Reading a Binder Interface, One Change at a Time

The target is a bacterial protein containing WD40/YVTN/BNR-like repeats, and the sequence below may be one domain of it. Repeats of this kind typically fold into beta-propellers.

Target sequence: MPALILSTMDGGKTWKKTFQSTRPFETTWKASFPTRKVGYITIQSYNPDPNVKQQHIAKTTDGGMTWSELNLVEDAQAREFGIGFLDEQHGFVGTMSSGFETKDGGQTWSKIDLGRACNKIRIYQDGKQKYGYAIGVNVFKMTE

The binder is a 64-residue miniprotein.

Starting design: EEELFYNIFINPADDDSVNVMLVPPGDDEDSVLYEFRLPVAGLSPDEIIEIVMRAVDEFLERRR

This is the structural model for those sequences.
């Protein structure tokens, strides 16, 4: 069974199939929508084949009407993704052992220290300033 | 701001089941509004979609 995304732009009156995964043993995990139009969802592989290591992230720029797929990390053990974006381009993903940061809308990801078991990221807005917390064994504050 | 965006994520699960998650727009990674598991043995993707849409519609009606 592939993973499927259905989307609505009218509060659930009409729905369209907007994404279908092409690989077996995948599930969507957690999502972050820094704006109404731009959003991200992590795709986690649970494939039993140990050579399947590439994890992915799906990105929309039209509120979920279309989704494109990007590489996230090549690590079969990268699980329990916390995700949070400060704006449409700048965001973070936490894992069991550390984390990753993008500044280019998910095109590339750099490893950063988010401690262990960073499975929750909370984003807050104070006026026009956004900030966030990456939460696991440790707590990290992230600012624009 | 009259447009409301939601996404339904339907993912494979164990034993001919799927996980279903209703997700609104937002920047909180824990923003899943409604999550449930659905047995789907013998159902086509279109049949699964129909059942899922009905369940989500009922949830949204109660939440209004």
């Amino acid at each position: 069974m592939p993973a499927l995304i259905l989307s609505t732009m009218d509060g659930g009156k009409t729905w369209k199939k907007t994404f279908q995964s092409t690989r077996p043993f995948e599930t969507t995990w957690k999502a972050s929508f820094p704006t109404r139009k731009v959003g991200y969802i992590t795709i986690q592989s649970y494939n039993p084949d140990p050579n399947v290591k590439q994890q992915h992230i799906a990105k929309t720029t039209d509120g979920g009407m279309t989704w494109s797929e990007l590489n996230l990390v090549e690590d079969a053990q990268a699980r329990e993704f916390g995700i949070g974006f400060l704006d449409e381009q700048h965001g973070f993903v936490g894992t069991m052992s550390s984390g990753f940061e993008t500044k280019d809308g998910g095109q590339t990801w750099s490893k950063i220290d988010l401690g262990r078991a960073c499975n929750k990221i909370r984003i807050y807005q104070d006026g026009k300033q956004k900030y966030g917390y990456a939460i696991g064994v440790n707590v990290f504050k992230m600012t624009e | 701001e009259e447009e409301l965006f939601y996404n339904i994520f339907i993912n494979p699960a164990d034993d001919d089941s799927v996980n279903v998650m209703l997700v609104p727009p937002g920047d909180d990674e824990d923003s899943v509004l409604y999550e449930f598991r659905l047995p789907v043995a013998g159902l086509s993707p279109d049949e699964i979609i129909e059942i899922v849409m009905r369940a989500v519609d009922e949830f949204l009606e109660r939440r209004r």

The site combines target strands (Leu4 to Thr8, Glu26 to Phe33, Asn119 to Ile123) with nearby loops, including Met9 to Trp15 and Thr35 to Lys37. It offers greasy side chains such as Ile5 and Ile41, the broad aromatic Trp15, and positive charges at Lys30, Lys120 and Arg122. The binder's first strand lies beside target Leu4 to Thr8, joined backbone to backbone. Its first helix faces Met1, Leu6 and Trp15, and an acidic loop, Asp28 to Asp30, meets the positive charges.

Everything here is computed: a prediction model supplies the structures and its scoring of the interface decides each outcome, with no laboratory test behind either. Each candidate is compared with the baseline, the best design so far.

1. What happens with glutamine in place of Pro45, on the binder's first helix? The proline has no steady contact with the target.
Result: The candidate is predicted to bind more tightly and becomes the baseline. Gln45 packs against target Leu4 and hydrogen-bonds to Lys17 and Gln20. A likely reason is that a polar side chain can use polar neighbours that proline's cannot.

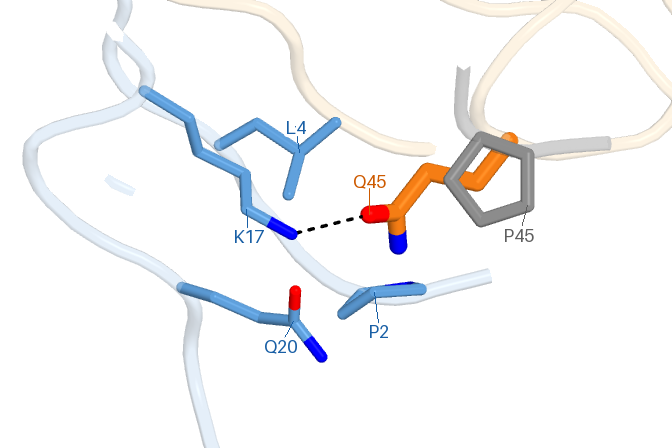
Pro45 to Gln, with the old side chain in gray, the new one in orange and target residues Pro2, Leu4, Lys17 and Gln20 in blue. These views use one predicted model apiece and draw its polar contacts as dashes; only those that persist from model to model count as bonds in the text.

2. Does a longer acid matter in the binder's charged loop? The change is glutamate in place of Asp30, which forms a salt bridge with target Arg122.
Result: No clear difference is predicted, so the baseline stays. Glu30 keeps the salt bridge. Both side chains carry the same negative charge, which probably explains the tie.

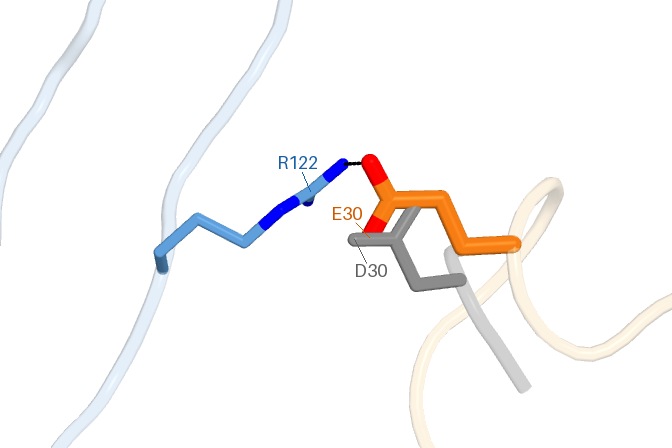
Asp30 to Glu, shown with target residue Arg122.

3. What if that same change, glutamate in place of Asp30, is joined by aspartate in place of Asn11? Asn11, on the first strand, packs on target Thr27 and Thr28 and hydrogen-bonds to Thr28, including its backbone.
Result: The pair is expected to help, and it becomes the baseline. Asp11 keeps those contacts and adds packing on Trp29 and a hydrogen bond to its backbone; Glu30 now also packs on Arg122. Since the change at 30 alone made no clear difference, Asp11 probably matters more, perhaps because a charged acid can hydrogen-bond more strongly than a neutral amide. Cooperation between the two remains possible.

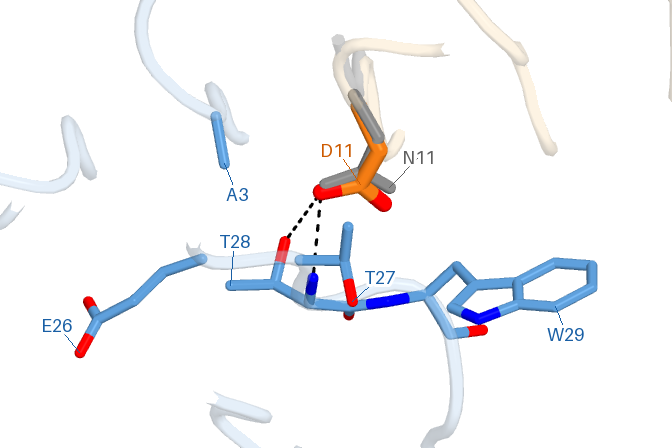
Asn11 to Asp, shown with target residues Ala3, Glu26, Thr27, Thr28 and Trp29.

4. Can two acids be given up? This candidate has lysine in place of Asp11 and tyrosine in place of Glu29. Asp11 holds Thr28 and Trp29; Glu29 forms a salt bridge with target Arg122, hydrogen-bonds to the backbone of Ile83 and Ile121, and packs on Lys30 and Lys120.
Result: It is predicted to bind much more weakly, and the baseline stays. Lys11 keeps only a hydrogen bond to the backbone of Trp29, and Tyr29 only packing on Lys30. Losing negative charge beside a positive patch may contribute, but the two changes cannot be separated.

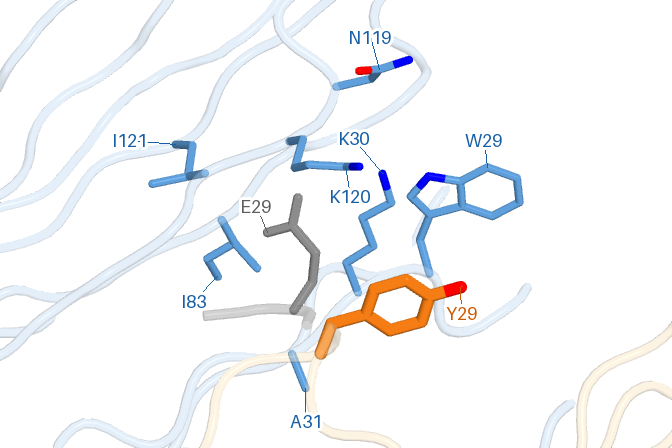
Glu29 to Tyr, shown with target residues Trp29, Lys30, Ala31, Ile83, Asn119, Lys120 and Ile121.

5. What do tyrosine in place of Pro12 and valine in place of Asp27 do together? Pro12 packs on target Ala3. Asp27 forms a salt bridge with Lys130, packs on Ile123 and makes backbone hydrogen bonds to Ser32 and Phe85.
Result: Much weaker binding is predicted, and the baseline is unchanged. Tyr12 gains contacts with Met1 and Thr27, while Val27 only grazes Phe33. Valine has no charge to offer Lys130, a plausible part of the loss, though the share of each change is unknown.

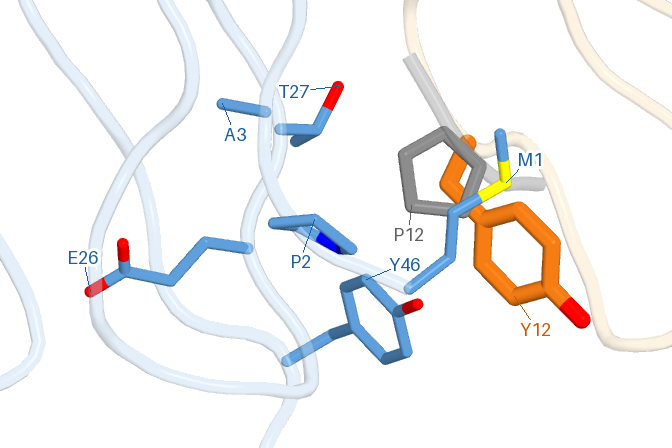
Pro12 to Tyr, shown with target residues Met1, Pro2, Ala3, Glu26, Thr27 and Tyr46.

6. What follows from reversing the charge at one loop position, with arginine in place of Glu29? In the baseline, Glu29 has the salt bridge to Arg122 and the contacts around Lys30 and Lys120 described above.
Result: This single change is expected to hurt, and the baseline stays. Arg29 finds no steady contact with the target. Repulsion from the nearby positive charges is the likely reason.

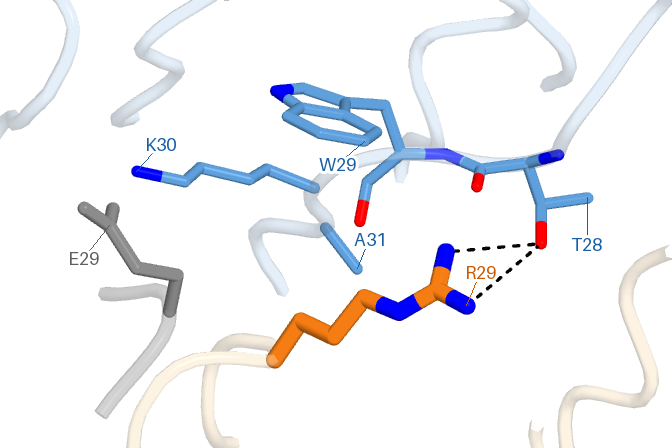
Glu29 to Arg, with the old binder laid onto the new pose and target residues Thr28, Trp29, Lys30 and Ala31.

7. How does the site take valine in place of the binder's Leu4 and methionine in place of Gln45? Leu4 pairs through its backbone with target Asp10 and Gly11 and packs on Asp10; Gln45 packs on target Leu4 and hydrogen-bonds to Lys17.
Result: The candidate is predicted to bind much more weakly, leaving the baseline as it was. Val4 pairs with Met9 and Gly11 instead, and Met45 keeps the packing but not the hydrogen bond. Methionine's nonpolar end may suit Lys17 poorly, but neither change is tested alone here.

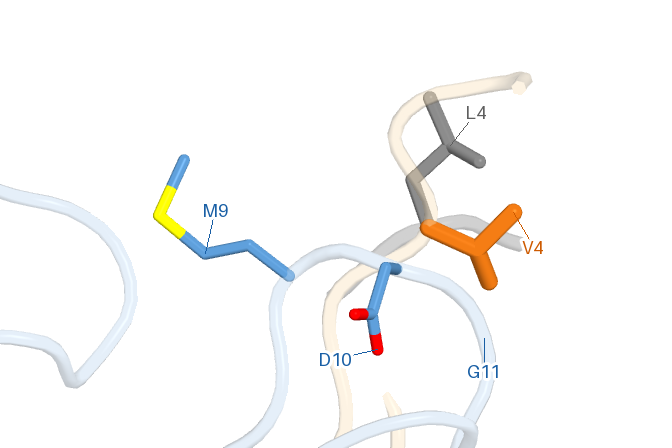
Leu4 to Val, shown with target residues Met9, Asp10 and Gly11.

8. What if tyrosine replaces the binder's Leu4 while asparagine takes the place of Tyr6? Leu4 has the backbone pairing just described. Tyr6 pairs with target Thr8 and packs on Thr8, Gly11 and Trp15.
Result: Binding is predicted to be much weaker, so the baseline holds. Tyr4 has no steady contact, and Asn6 retains the pairing with Thr8 but none of the packing. The loss of an aromatic ring beside Trp15 may matter, though the changes came together.

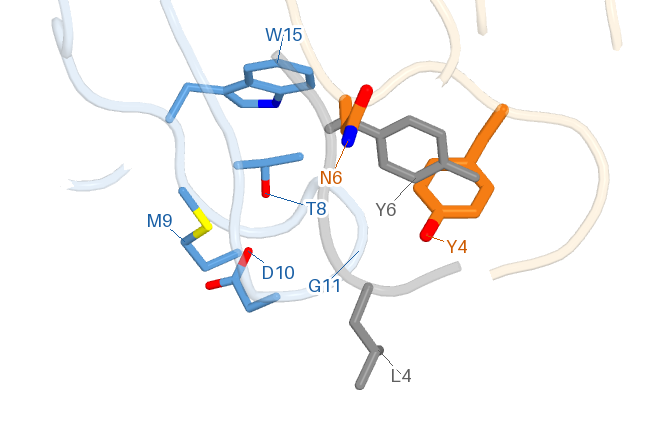
Tyr6 to Asn and Leu4 to Tyr, shown with target residues Thr8, Met9, Asp10, Gly11 and Trp15.

9. Can leucine stand in place of Asn7, with tyrosine in place of Asp27? Asn7 packs on target Ile5 and Phe33 and hydrogen-bonds to Ser7; Asp27 has its salt bridge with Lys130 and its backbone bonds.
Result: The prediction shows about the same binding, and the baseline stays. Leu7 packs on Ile5, Ser7, Phe33 and Trp67, while Tyr27 packs on Ala31 and Phe33. New nonpolar contact may offset the lost polar bonds, but opposite effects from the two changes could also cancel.

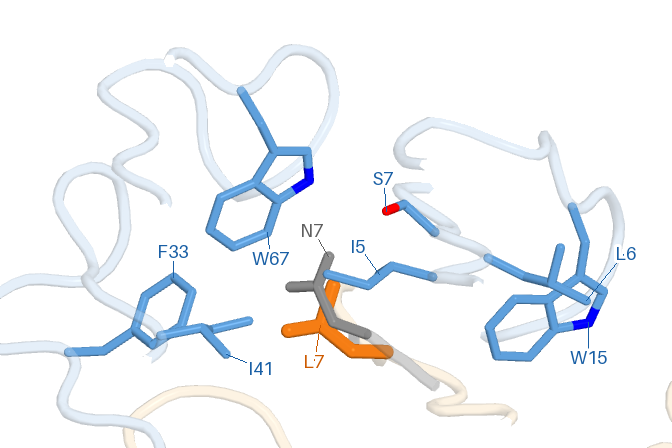
Asn7 to Leu, shown with target residues Ile5, Leu6, Ser7, Trp15, Phe33, Ile41 and Trp67.

10. Does one added hydroxyl matter? The change is tyrosine in place of Phe9, which packs on target Ile5, Trp29, Ala31 and Ile41.
Result: The candidate is predicted to bind much more weakly, and the baseline stays. Tyr9 touches only Ile5 and Thr28. A polar hydroxyl probably sits badly among these greasy side chains.

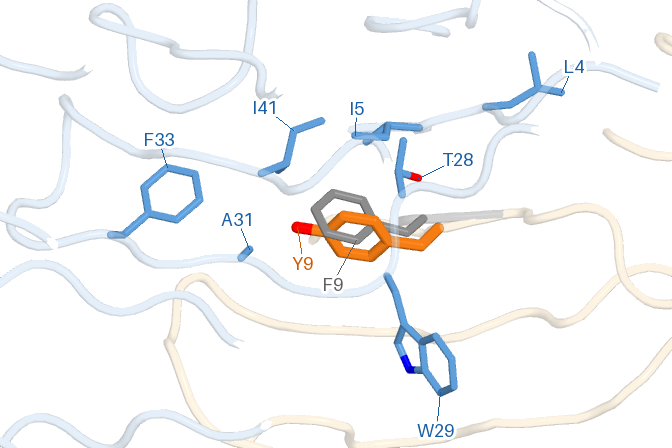
Phe9 to Tyr, shown with target residues Leu4, Ile5, Thr28, Trp29, Ala31, Phe33 and Ile41.

11. What comes of aspartate in place of Pro12 plus glycine in place of Asp57? Pro12 packs on target Ala3; Asp57, on the helix, only grazes Gly12 and Trp15.
Result: Much weaker binding is predicted, with no change of baseline. Yet Asp12 gains packing and hydrogen bonds at Met1 and Tyr46, while Gly57 touches nothing steadily. The local contacts do not explain so large a drop, and it cannot be assigned to either change.

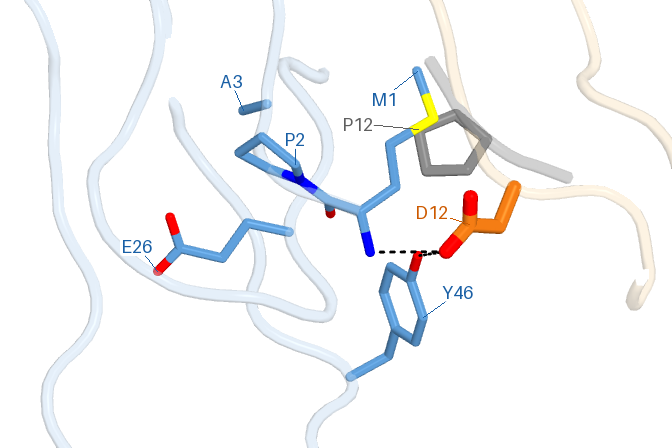
Pro12 to Asp, shown with target residues Met1, Pro2, Ala3, Glu26 and Tyr46.

12. How do leucine in place of Phe9 and arginine in place of Met21 fare together? Phe9 has the packing described above, and Met21, on the second strand, packs on target Trp29.
Result: The pair is predicted to bind more tightly and becomes the baseline. Leu9 keeps Ile5 and Ile41, while Arg21 hydrogen-bonds to Thr28 and to the backbone of Thr28 and Trp29. Leucine stays nonpolar and arginine adds polar bonds, a combination that may account for the gain; how it divides is unknown.

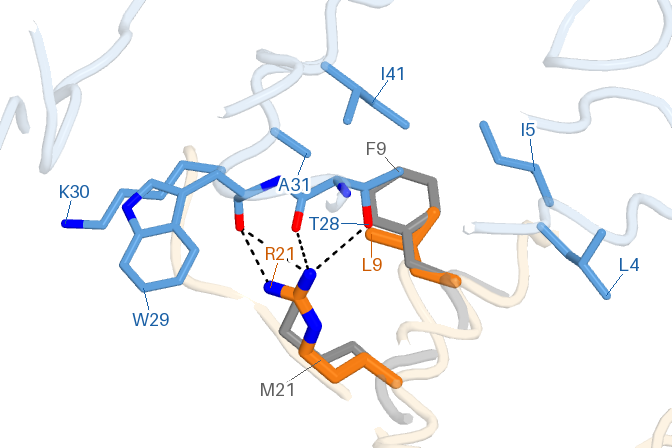
Phe9 to Leu and Met21 to Arg, shown with target residues Leu4, Ile5, Thr28, Trp29, Lys30, Ala31 and Ile41.

13. What do lysine in place of Tyr6 and isoleucine in place of Val56 do? Tyr6 packs on target Thr8, Gly11 and Trp15, and Val56, on the helix, also packs on Trp15.
Result: The candidate is expected to hurt binding badly, so the baseline remains. Lys6 keeps its backbone pairing with Thr8 and touches Gly63, but Ile56 has no steady contact. Contact with Trp15 is lost at both positions, probably a shared cause.

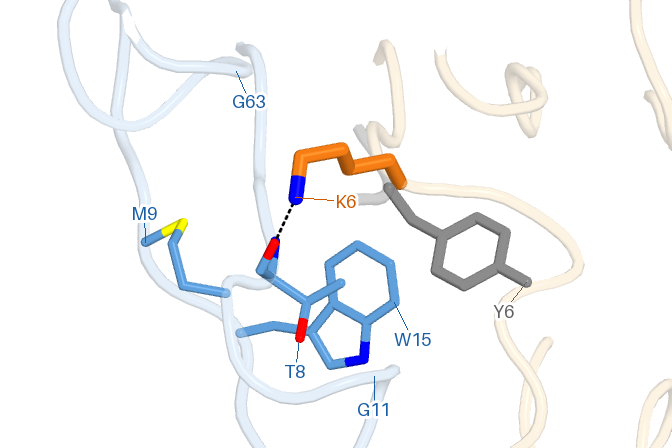
Tyr6 to Lys, shown with target residues Thr8, Met9, Gly11, Trp15 and Gly63.

14. And lysine in place of Tyr6 with arginine in place of Asn7? Tyr6 has the same packing as before; Asn7 hydrogen-bonds to target Ser7 and to the backbone of Gly63.
Result: Again the prediction is much weaker binding, and the baseline stays. Lys6 keeps only the backbone pairing, while Arg7 packs on Ile5 and Phe33 without Asn7's hydrogen bonds. Lysine lacks the aromatic ring that met Trp15, a likely contributor, but Arg7 may share the blame.

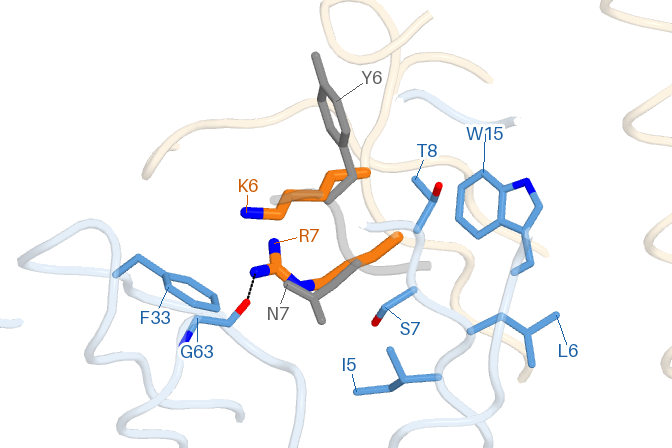
Asn7 to Arg and Tyr6 to Lys, shown with target residues Ile5, Leu6, Ser7, Thr8, Trp15, Phe33 and Gly63.

15. Does the binder's Leu4 need a greasy side chain? Asparagine takes its place. Leu4 pairs through its backbone with target Met9, Asp10 and Gly11 and packs on Gly11.
Result: Predicted binding is about the same, and the baseline stays. Asn4 loses only the pairing with Asp10. Contacts here come largely from the backbone, which may be why the swap is tolerated.

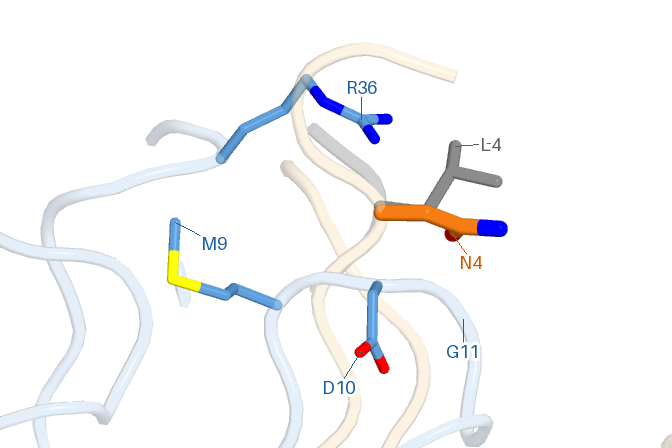
Leu4 to Asn, shown with target residues Met9, Asp10, Gly11 and Arg36.

16. Is there room for a longer acid on the helix, with glutamate in place of Asp57? Asp57 hydrogen-bonds to target Trp15.
Result: No clear change is predicted, and the baseline is kept. Glu57 preserves the hydrogen bond and adds packing on Trp15, while Leu9 loses its contact with Ile41. The retained charge and hydrogen bond fit the similar outcome.

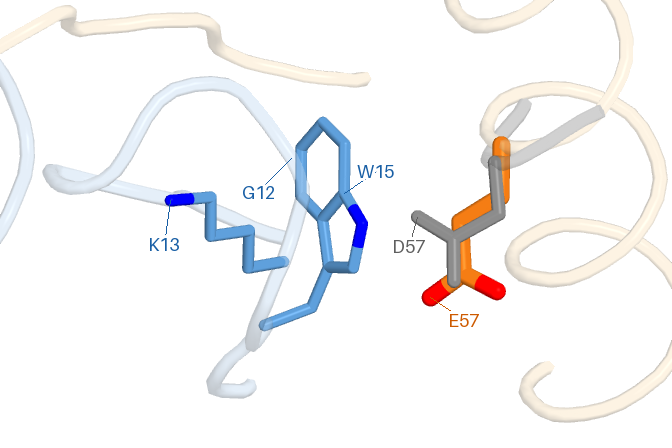
Asp57 to Glu, shown with target residues Gly12, Lys13 and Trp15.

17. Does the shape of a greasy helix residue matter, with leucine in place of Ile49? Ile49 packs on target Leu4 and Leu6.
Result: The two designs are predicted to bind about equally well, so the baseline stays. Leu49 still packs on Leu6 but not Leu4. The side chains are similar in size and equally nonpolar, which probably explains the tie.

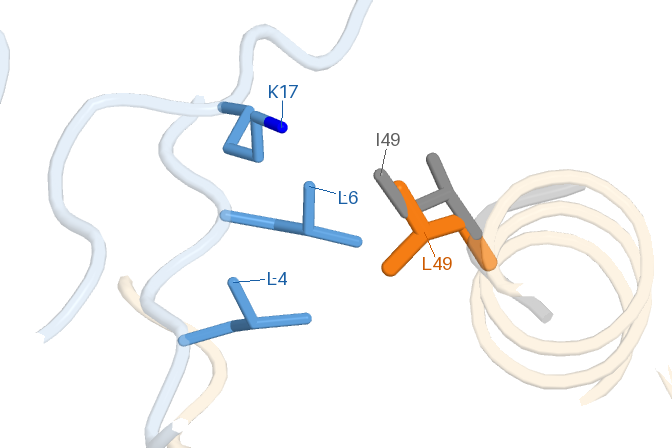
Ile49 to Leu, shown with target residues Leu4, Leu6 and Lys17.

18. What does the last residue contribute? Glutamine takes the place of Arg64, which hydrogen-bonds to the backbone of target Gly11.
Result: Predicted binding is essentially unchanged, and the baseline stands. Gln64 makes no steady contact, so the arginine's hydrogen bond probably adds little.

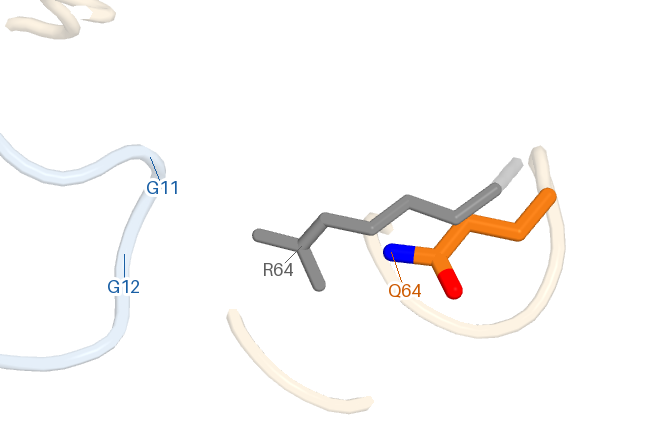
Arg64 to Gln, shown with target residues Gly11 and Gly12.

The best design overall is the baseline set by candidate 12. It differs from the start by Leu9, Asp11, Arg21, Glu30 and Gln45, and is predicted to bind far more tightly than the starting design.

Final design: EEELFYNILIDPADDDSVNVRLVPPGDDEESVLYEFRLPVAGLSQDEIIEIVMRAVDEFLERRR

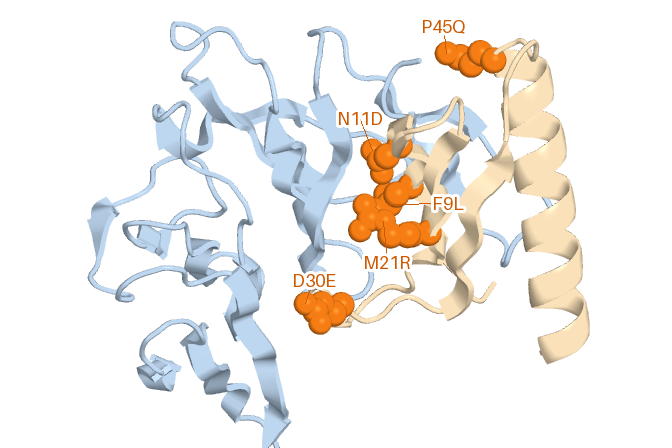
The whole final complex, with the target in pale blue, the binder in pale orange and the side chains that differ from the start as orange spheres.

What does this target want from a binder? The predictions favor a first strand paired with target Leu4 to Thr8. At position 6 they favor tyrosine, which packs on Trp15: every candidate without it falls far, though always with a second change present. Position 9 should be nonpolar, since phenylalanine and leucine both serve beside Ile5 and Ile41 while tyrosine alone hurts.

Near Thr28 and Trp29, aspartate at 11 and arginine at 21 look favorable, although each arrived with a partner. In the loop, glutamate at 29 suits the positive patch of Lys30, Lys120 and Arg122, and arginine there is the clearest thing to avoid. Position 30 accepts either acid. On the helix, glutamine at 45 is favored for reaching Lys17 and Gln20.

Some positions look forgiving: asparagine at 4, glutamate at 57, leucine at 49 and glutamine at 64 each change little. Others stay open. Proline at 12 is the safer choice, because both replacements sit in much weaker pairs, but neither was tried alone. At 27, valine appears in a losing pair and tyrosine in a neutral one, so no firm rule follows. New contacts alone are no guarantee, as aspartate at 12 shows.